Edits to a minibinder against a nitroreductase family oxidoreductase

The target was a nitroreductase family deazaflavin-dependent oxidoreductase from unclassified Gammaproteobacteria.

Target sequence: MSDFKSRRSDFIIFAHCLYLICGASNIKLITSIDMYPWRKPELFKPLIKSLNRFHIWIYEKYDGRFIGQYNGLPFCLMKVRGRKTGNIITIALLTIPHGDDYILVASQGGAKTNPLWYYNLKENPEIEMQVFSDTFKMRTKELSSDEKNELWPSIIEAYPGYENYQKVTNRNIPVFICKRI

Starting binder: DELFEFFEMLSKDDEFAEEFKKFLKKVKKYFRGVENSKLSKEDKEEVKAAVLTAVFFFLFGSKT

Folding the sequences together gives this model.
């Protein structure tokens, strides 16, 4: 009883913080100068890395039953060949379903640089993608500016946060379409 | 329902429990860093609450 109740209380509070940190538009607010452990990357980065590792493990093993979606959008697991090492890298990403295809947005929460997986996809566009219990072989393509402009209204309708991310960065946020092969 | 299934798996599946325990160990290490920081008592509690809240929503955030 006591152990179970104590763990349940801890779990209820847990998600708000990393939601703001890992998948939220307000990451700059969390990194304020007054939050000492926030400024110590040797503590913060291992926490985020551990969360990402747990997310991938639980998603893969339980077909996305846990941490499988956010704001109505599915997470997927993308397996892509690393451009530098040649090793397969697994990444948990939000995706926007588009017919039989899937859209990936390289927003990185509005960061100034593209995520590392962007460069891996540019070099190695054939991937494996797991969406819940389904696993697909896919070929990815970065949308041209015209293609992105055509789809962007539907993308921000699905996740309004991408509009804010684009406003806070000078880079043109890349968008990929993933098609089954 | 997802919360109930999560707790059920913690009690039934040792691998599930061990993987989650590894993650909680990193959360505990982070909290020790906050406690040992120069932050005010109020700021320490706010940071810890924010981190726990984010983890909970990450684990159990649902579509509605």
């Amino acid at each position: 009883m006591s152990d179970f109740k104590s763990r349940r209380s801890d779990f209820i509070i847990f998600a708000h913080c990393l939601y703001l940190i890992c998948g939220a538009s307000n990451i700059k607010l969390i990194t304020s100068i007054d939050m000492y452990p926030w400024r110590k990357p040797e503590l913060f980065k291992p926490l985020i890395k551990s969360l990402n590792r747990f997310h991938i493990w639980i998603y893969e093993k339980y077909d996305g039953r846990f941490i499988g979606q956010y704001n109505g959008l599915p997470f997927c697991l993308m397996k892509v060949r690393g451009r530098k090492t040649g090793n397969i890298i697994t990444i948990a990403l939000l995706t926007i379903p588009h017919g039989d295809d899937y859209i990936l947005v390289a927003s990185q929460g509005g960061a100034k640089t593209n995520p590392l997986w962007y460069y891996n996809l540019k070099e190695n566009p054939e991937i494996e993608m797991q969406v819940f219990s389904d696993t697909f072989k896919m070929r990815t393509k970065e949308l041209s500016s015209d293609e992105k402009n055509e789809l962007w209204p539907s993308i921000i309708e699905a996740y309004p946060g991408y509009e804010n991310y684009q406003k806070v960065t000078n880079r043109n946020i890349p968008v990929f379409i993933c098609k089954r092969i | 329902d997802e919360l109930f299934e999560f707790f059920e798996m913690l009690s039934k599946d040792d691998e599930f429990a061990e993987e989650f325990k590894k993650f909680l160990k990193k959360v505990k290490k982070y909290f020790r860093g906050v406690e040992n920081s120069k932050l005010s008592k109020e700021d320490k509690e706010e940071v810890k609450a924010a981190v726990l809240t984010a983890v909970f929503f990450f684990l159990f955030g649902s579509k509605t």

All structures were computer models, and their binding effects were predicted rather than measured.

Mutant 1. With p.Leu24Met, p.Thr53Lys and p.Phe57Lys, the binder was expected to be stronger than the starting design. In its third helix, Lys53 packed against target Cys22, where threonine had only grazed target Phe14, while Lys57 gave up the phenylalanine's contact with target Ala15. Position 24 made no lasting contact either way. The binder shifted, and its Met9 and Phe56 lost packing, so the contacts did not readily explain the gain. This mutant became the template for further edits.

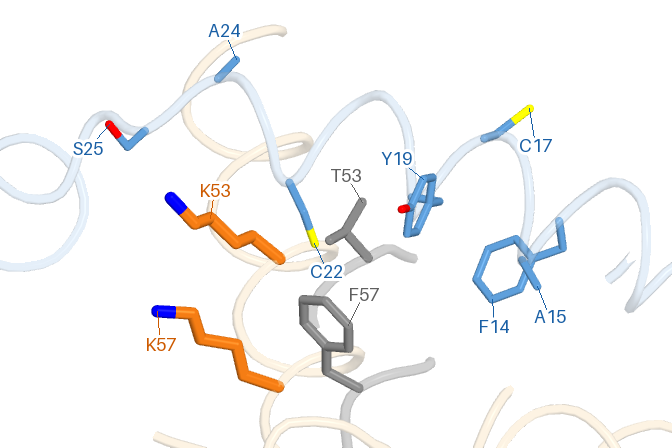
The p.Thr53Lys and p.Phe57Lys edits near target Phe14, Ala15 and Cys22, with old side chains gray, new ones orange and target residues blue. The close-ups each come from a single predicted structure, whose polar contacts are dashed; the discussion ignores those that don't recur across predictions.

Mutant 2. The edits p.Ser37Thr, p.Val55Ile and p.Phe56Val gave what was expected to be a stronger binder than the template. Loop residue Thr37 reached target Pro37, which serine had not, while Ile55 and Val56 stayed clear of the target. As the binder shifted, its Met9 regained target Phe66 and its Val47 met target Trp38, though its Tyr30 left target Pro37. The added nonpolar packing may have helped. All three edits entered the template.

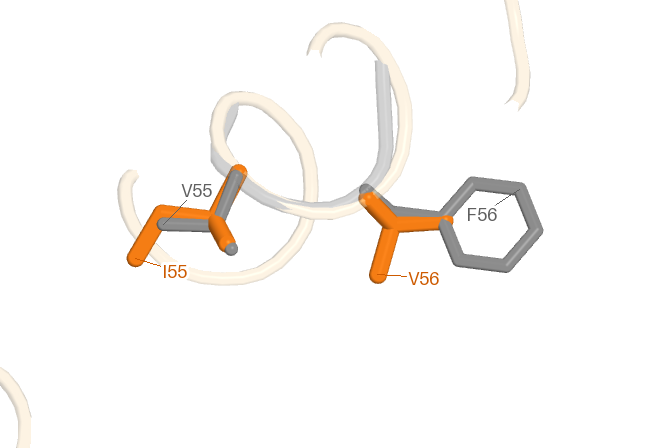
The p.Phe56Val and p.Val55Ile edits, with no target residue near enough to draw.

Mutant 3. Combining p.Phe6Met and p.Glu46Arg was expected to make a much weaker binder, and no reliable placement emerged. In the template, first-helix Phe6 lay against target Phe54 and Phe66, and Glu46 formed a salt bridge with target Arg8. Losing the aromatic ring or setting one positive charge against another could each have been responsible. Neither edit was kept.

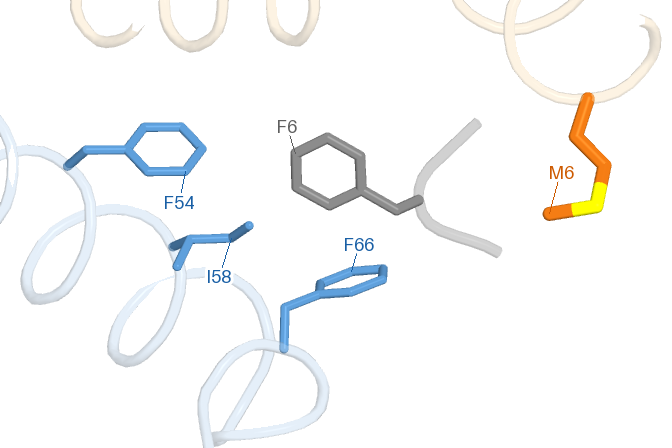
The p.Phe6Met edit beside target Phe54, Ile58 and Phe66.

Mutant 4. After p.Phe20Ile, p.Asp43Glu and p.Thr64Tyr, a far weaker binder was expected, and the edits were dropped. Its position on the target was uncertain. Binder Phe20 had rested on target Phe54 and binder Asp43 on target Phe4, while terminal Thr64 had been free. Branched isoleucine may have been a poor substitute for a flat ring, though that edit was not tested alone.

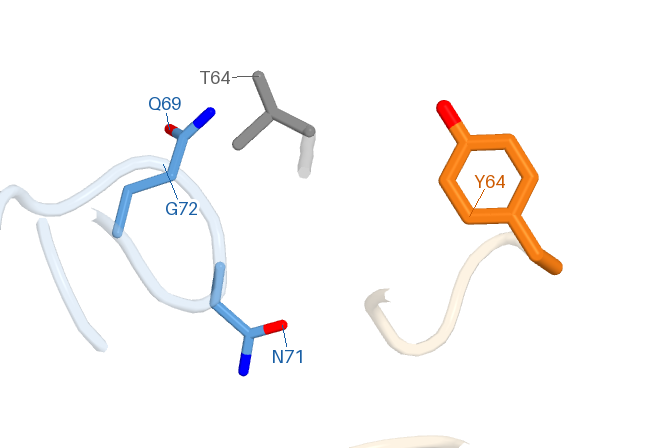
The p.Thr64Tyr edit near target Gln69, Asn71 and Gly72.

Mutant 5. The variant with p.Lys26Arg, p.Val47Leu and p.Phe58Leu was expected to be a much weaker binder and was set aside. Binder Phe58 had spanned target Tyr19, Leu51, His55 and Ile67, but leucine held only Leu51 and Ile67, suggesting it was too small for the site. Arg26 added target Pro46 and Leu47 to its Ser50 contact, and binder Leu47 traded target Trp38 for Tyr36. In the shifted complex, binder Tyr30 lost its hydrogen bond to the target Trp38 backbone.

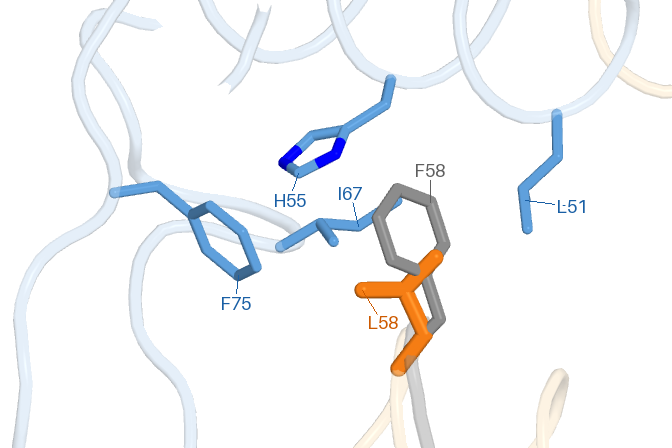
The p.Phe58Leu edit among target Leu51, His55, Ile67 and Phe75.

Mutant 6. Together, p.Lys22Glu, p.Val47Thr and p.Ala54Glu left a binder expected to be far weaker, so the template stood. The edited positions kept their pattern: 22 brushed target Ser50, 47 touched target Trp38, and 54 had no stable partner. The binder moved, however, and its Leu59 came off target Ile67. Added polarity near a greasy surface may have been costly, but the contacts explained little.

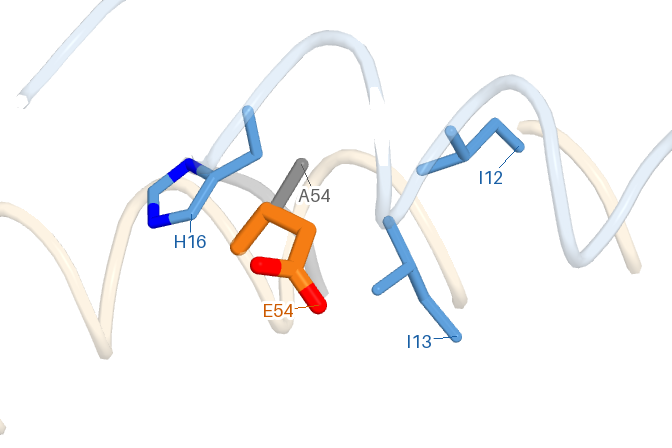
The p.Ala54Glu edit near target Ile12, Ile13 and His16.

Mutant 7. A much weaker binder was expected from p.Phe16His, p.Leu39Val and p.Lys57Arg, and none was retained. The mutant could not be placed with confidence. Second-helix Phe16 had nestled among target Trp57, Ile58, Tyr62 and Phe66, a hydrophobic cluster that probably suited the smaller, polar histidine poorly. Binder Lys57 had leaned on target Tyr70, while Leu39 had no regular contact.

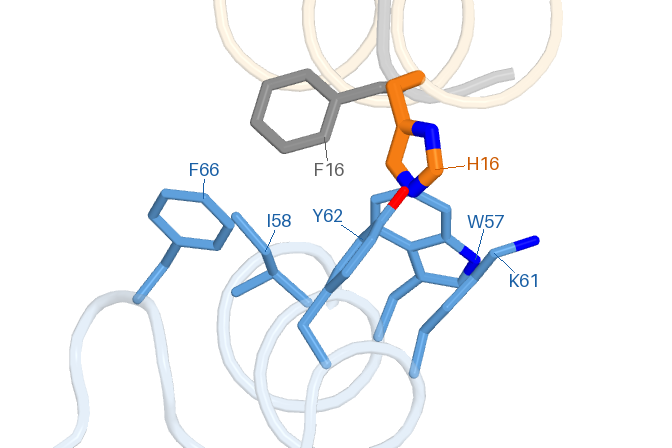
The p.Phe16His edit amid target Trp57, Ile58, Tyr62 and Phe66.

Mutant 8. The pair p.Glu2Leu and p.Phe20Met yielded a binder expected to be weaker, leaving the template unchanged. Leu2 packed against target Phe66 but could not reproduce the glutamate's hydrogen bond to the target Ile67 backbone. Met20 still touched target Phe54, though without ring-to-ring packing. Either loss could have outweighed the new contact.

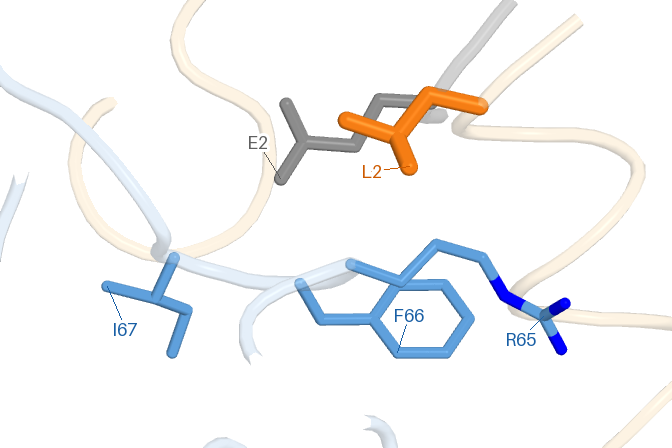
The p.Glu2Leu edit beside target Arg65, Phe66 and Ile67.

Mutant 9. Carrying p.Phe16Met, p.Gly33Leu and p.Thr64Ile, this mutant was expected to be a weaker binder and went no further. Met16 kept target Trp57 and Tyr62 but missed Ile58 and Phe66, so hydrophobicity alone seemed insufficient there. Leu33 settled against target Leu43, which glycine had hardly reached, and Ile64 remained free. Binder Met9, Phe23 and Val27 also lost packing against target Phe66, Phe54 and Leu47, respectively.

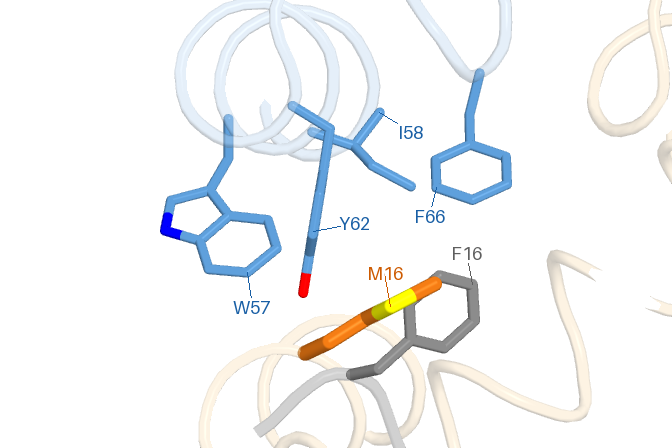
The p.Phe16Met edit with target Trp57, Ile58, Tyr62 and Phe66.

Mutant 10. The edits p.Met9Pro and p.Glu19Ile were expected to produce a far weaker binder, and were discarded. The modelled complex was unreliable. Binder Met9 had covered target Tyr62 and Phe66, and binder Glu19 had lain along target Phe54 and Trp57. Proline lacks methionine's reach and a backbone hydrogen-bond donor, so it may have both removed packing and distorted the first helix.

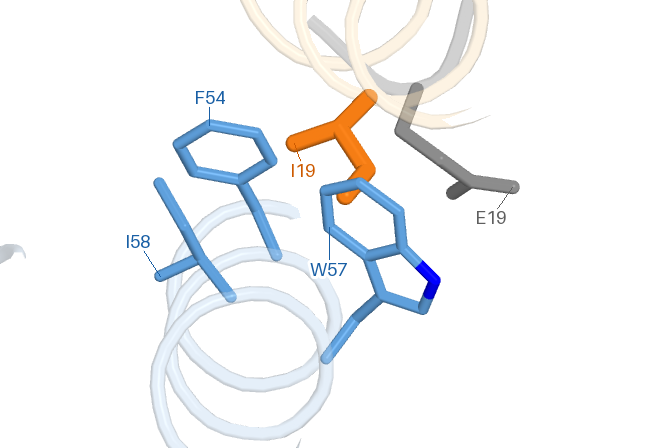
The p.Glu19Ile edit near target Phe54, Trp57 and Ile58.

Mutant 11. With p.Gly33Ala and p.Asp43Ile came a binder expected to be weaker than the template, which was retained. Neither new residue held a contact, whereas Gly33 had skimmed target Leu43 and Asp43 had touched target Phe4. The binder shifted and its Thr37 left target Pro37. The added hydrophobic groups apparently found nothing to pack against.

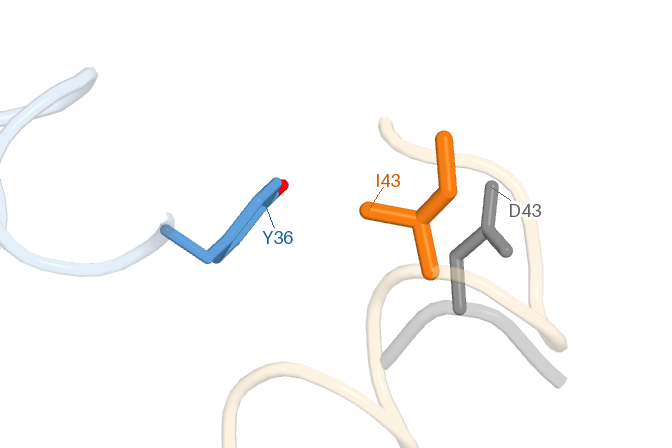
The p.Asp43Ile edit near target Tyr36.

Mutant 12. Introducing p.Glu15Val, p.Glu42Asp and p.Val47Tyr was expected to leave a much weaker binder, so these edits were abandoned. No dependable binding arrangement was found. Binder Glu15 had packed against target Trp57 and paired with target Lys61, a salt bridge valine cannot form. Tyrosine also added bulk where binder Val47 had met target Trp38, while Glu42 had lacked a steady partner.

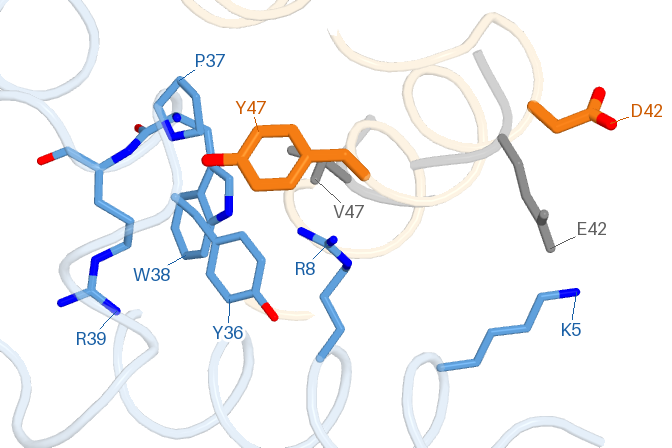
The p.Val47Tyr and p.Glu42Asp edits near target Arg8, Tyr36, Pro37 and Trp38.

Mutant 13. The combination of p.Phe6Trp and p.Lys26Gly was expected to give a stronger binder. Trp6 kept target Phe54 and Phe66 and added Ile58 and Ile67, suggesting that its broader ring filled this patch better. Gly26 only grazed target Leu47 and Ser50, where lysine had packed against Ser50. The binder shifted, forming a backbone hydrogen bond between its Gly61 and target Asn71, while its Phe23, Val27 and Leu59 shed some packing. The two edits could not be credited separately, and both joined the template.

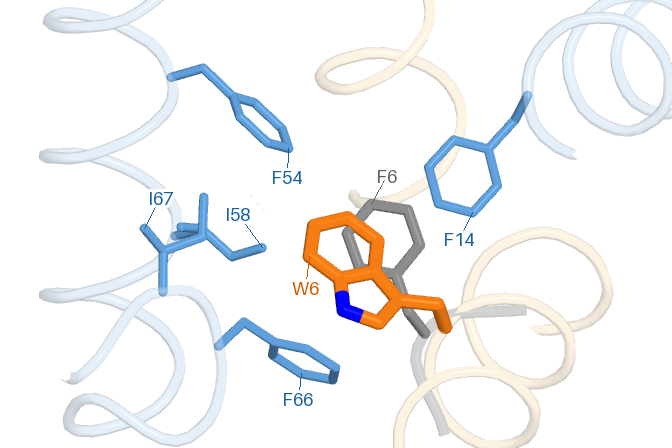
The p.Phe6Trp edit among target Phe54, Ile58, Phe66 and Ile67.

Mutant 14. Applied to the updated template, p.Phe16Leu, p.Gly26Lys and p.Gly61Asp made for what was expected to be a far weaker binder, and were not adopted. Leu16 gained target Phe54 but lost Tyr62 and Phe66, again suggesting that this cluster favored phenylalanine. Lys26 hydrogen-bonded to target Ser50, and Asp61 exchanged target Asn71 for Gly109 and Tyr165. These new bonds belonged to a different binding arrangement.

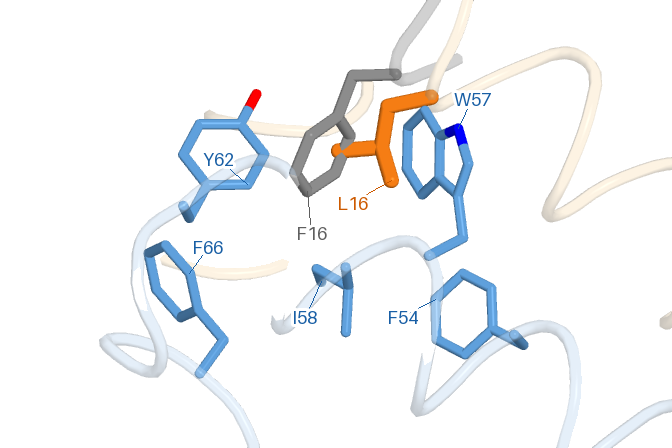
The p.Phe16Leu edit beside target Phe54, Trp57, Ile58, Tyr62 and Phe66.

Mutant 15. For p.Val47Ile, p.Val56Glu and p.Phe60Asn, the expectation was a much weaker binder, so the template stayed. Ile47 touched target Trp38, which valine had no longer reached, Glu56 had no partner, and Asn60 lost a faint contact with target Gln69. As the binder shifted, its Phe23 and Met24 found target Phe14, Cys17 and Ile13. Those gains apparently did not offset broken pairings of binder Glu5, Trp6 and Phe58 with target Arg65, Phe54 and Leu51, respectively.

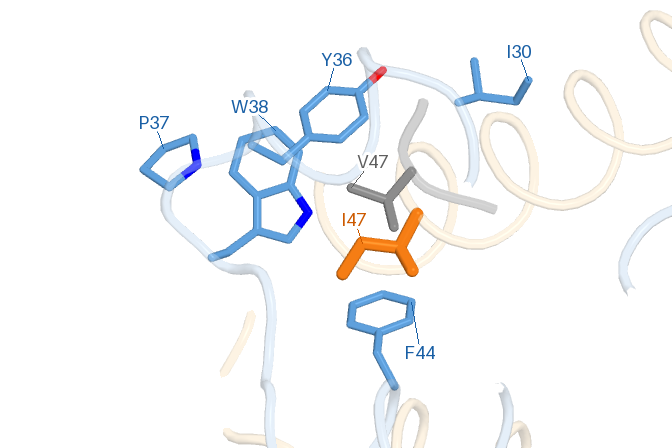
The p.Val47Ile edit near target Tyr36, Pro37, Trp38 and Phe44.

The best design was mutant 13, which accumulated p.Phe6Trp, p.Leu24Met, p.Lys26Gly, p.Ser37Thr, p.Thr53Lys, p.Val55Ile, p.Phe56Val and p.Phe57Lys. It had a confidently modelled interface and was expected to be a far stronger binder than the start.

Final binder: DELFEWFEMLSKDDEFAEEFKKFMKGVKKYFRGVENTKLSKEDKEEVKAAVLKAIVKFLFGSKT

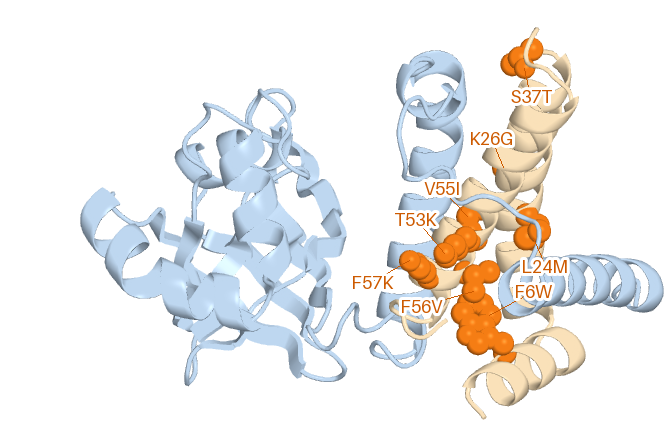
The final complex, with the target pale blue, the binder pale orange and side chains that differ from the start as orange spheres.

The predictions favored large aromatic side chains against the target's hydrophobic helix and following loop. Binder Trp6, Phe16 and Phe20, supported by Met9, covered target Phe54, Trp57, Ile58, Tyr62, Phe66 and Ile67. Binder Phe23 and Phe58 extended this packing to target Leu51 and His55, and binder Tyr30 lay on target Leu43, Phe44 and Leu47. At the rim, binder glutamates 5, 15 and 19 paired with target Arg65, Lys61 and Arg53, while binder Gly61 and Ser62 hydrogen-bonded to target Asn71.

The predictions disfavored mutants with smaller or nonaromatic residues at binder positions 6, 16, 20 or 58, proline in the first helix, loss of Glu15, or any tested replacement of Val47. Because edits always came in groups, these preferences remained inferences. Overall, the models favored keeping the aromatic core and its charged rim intact over gaining contacts at the edges.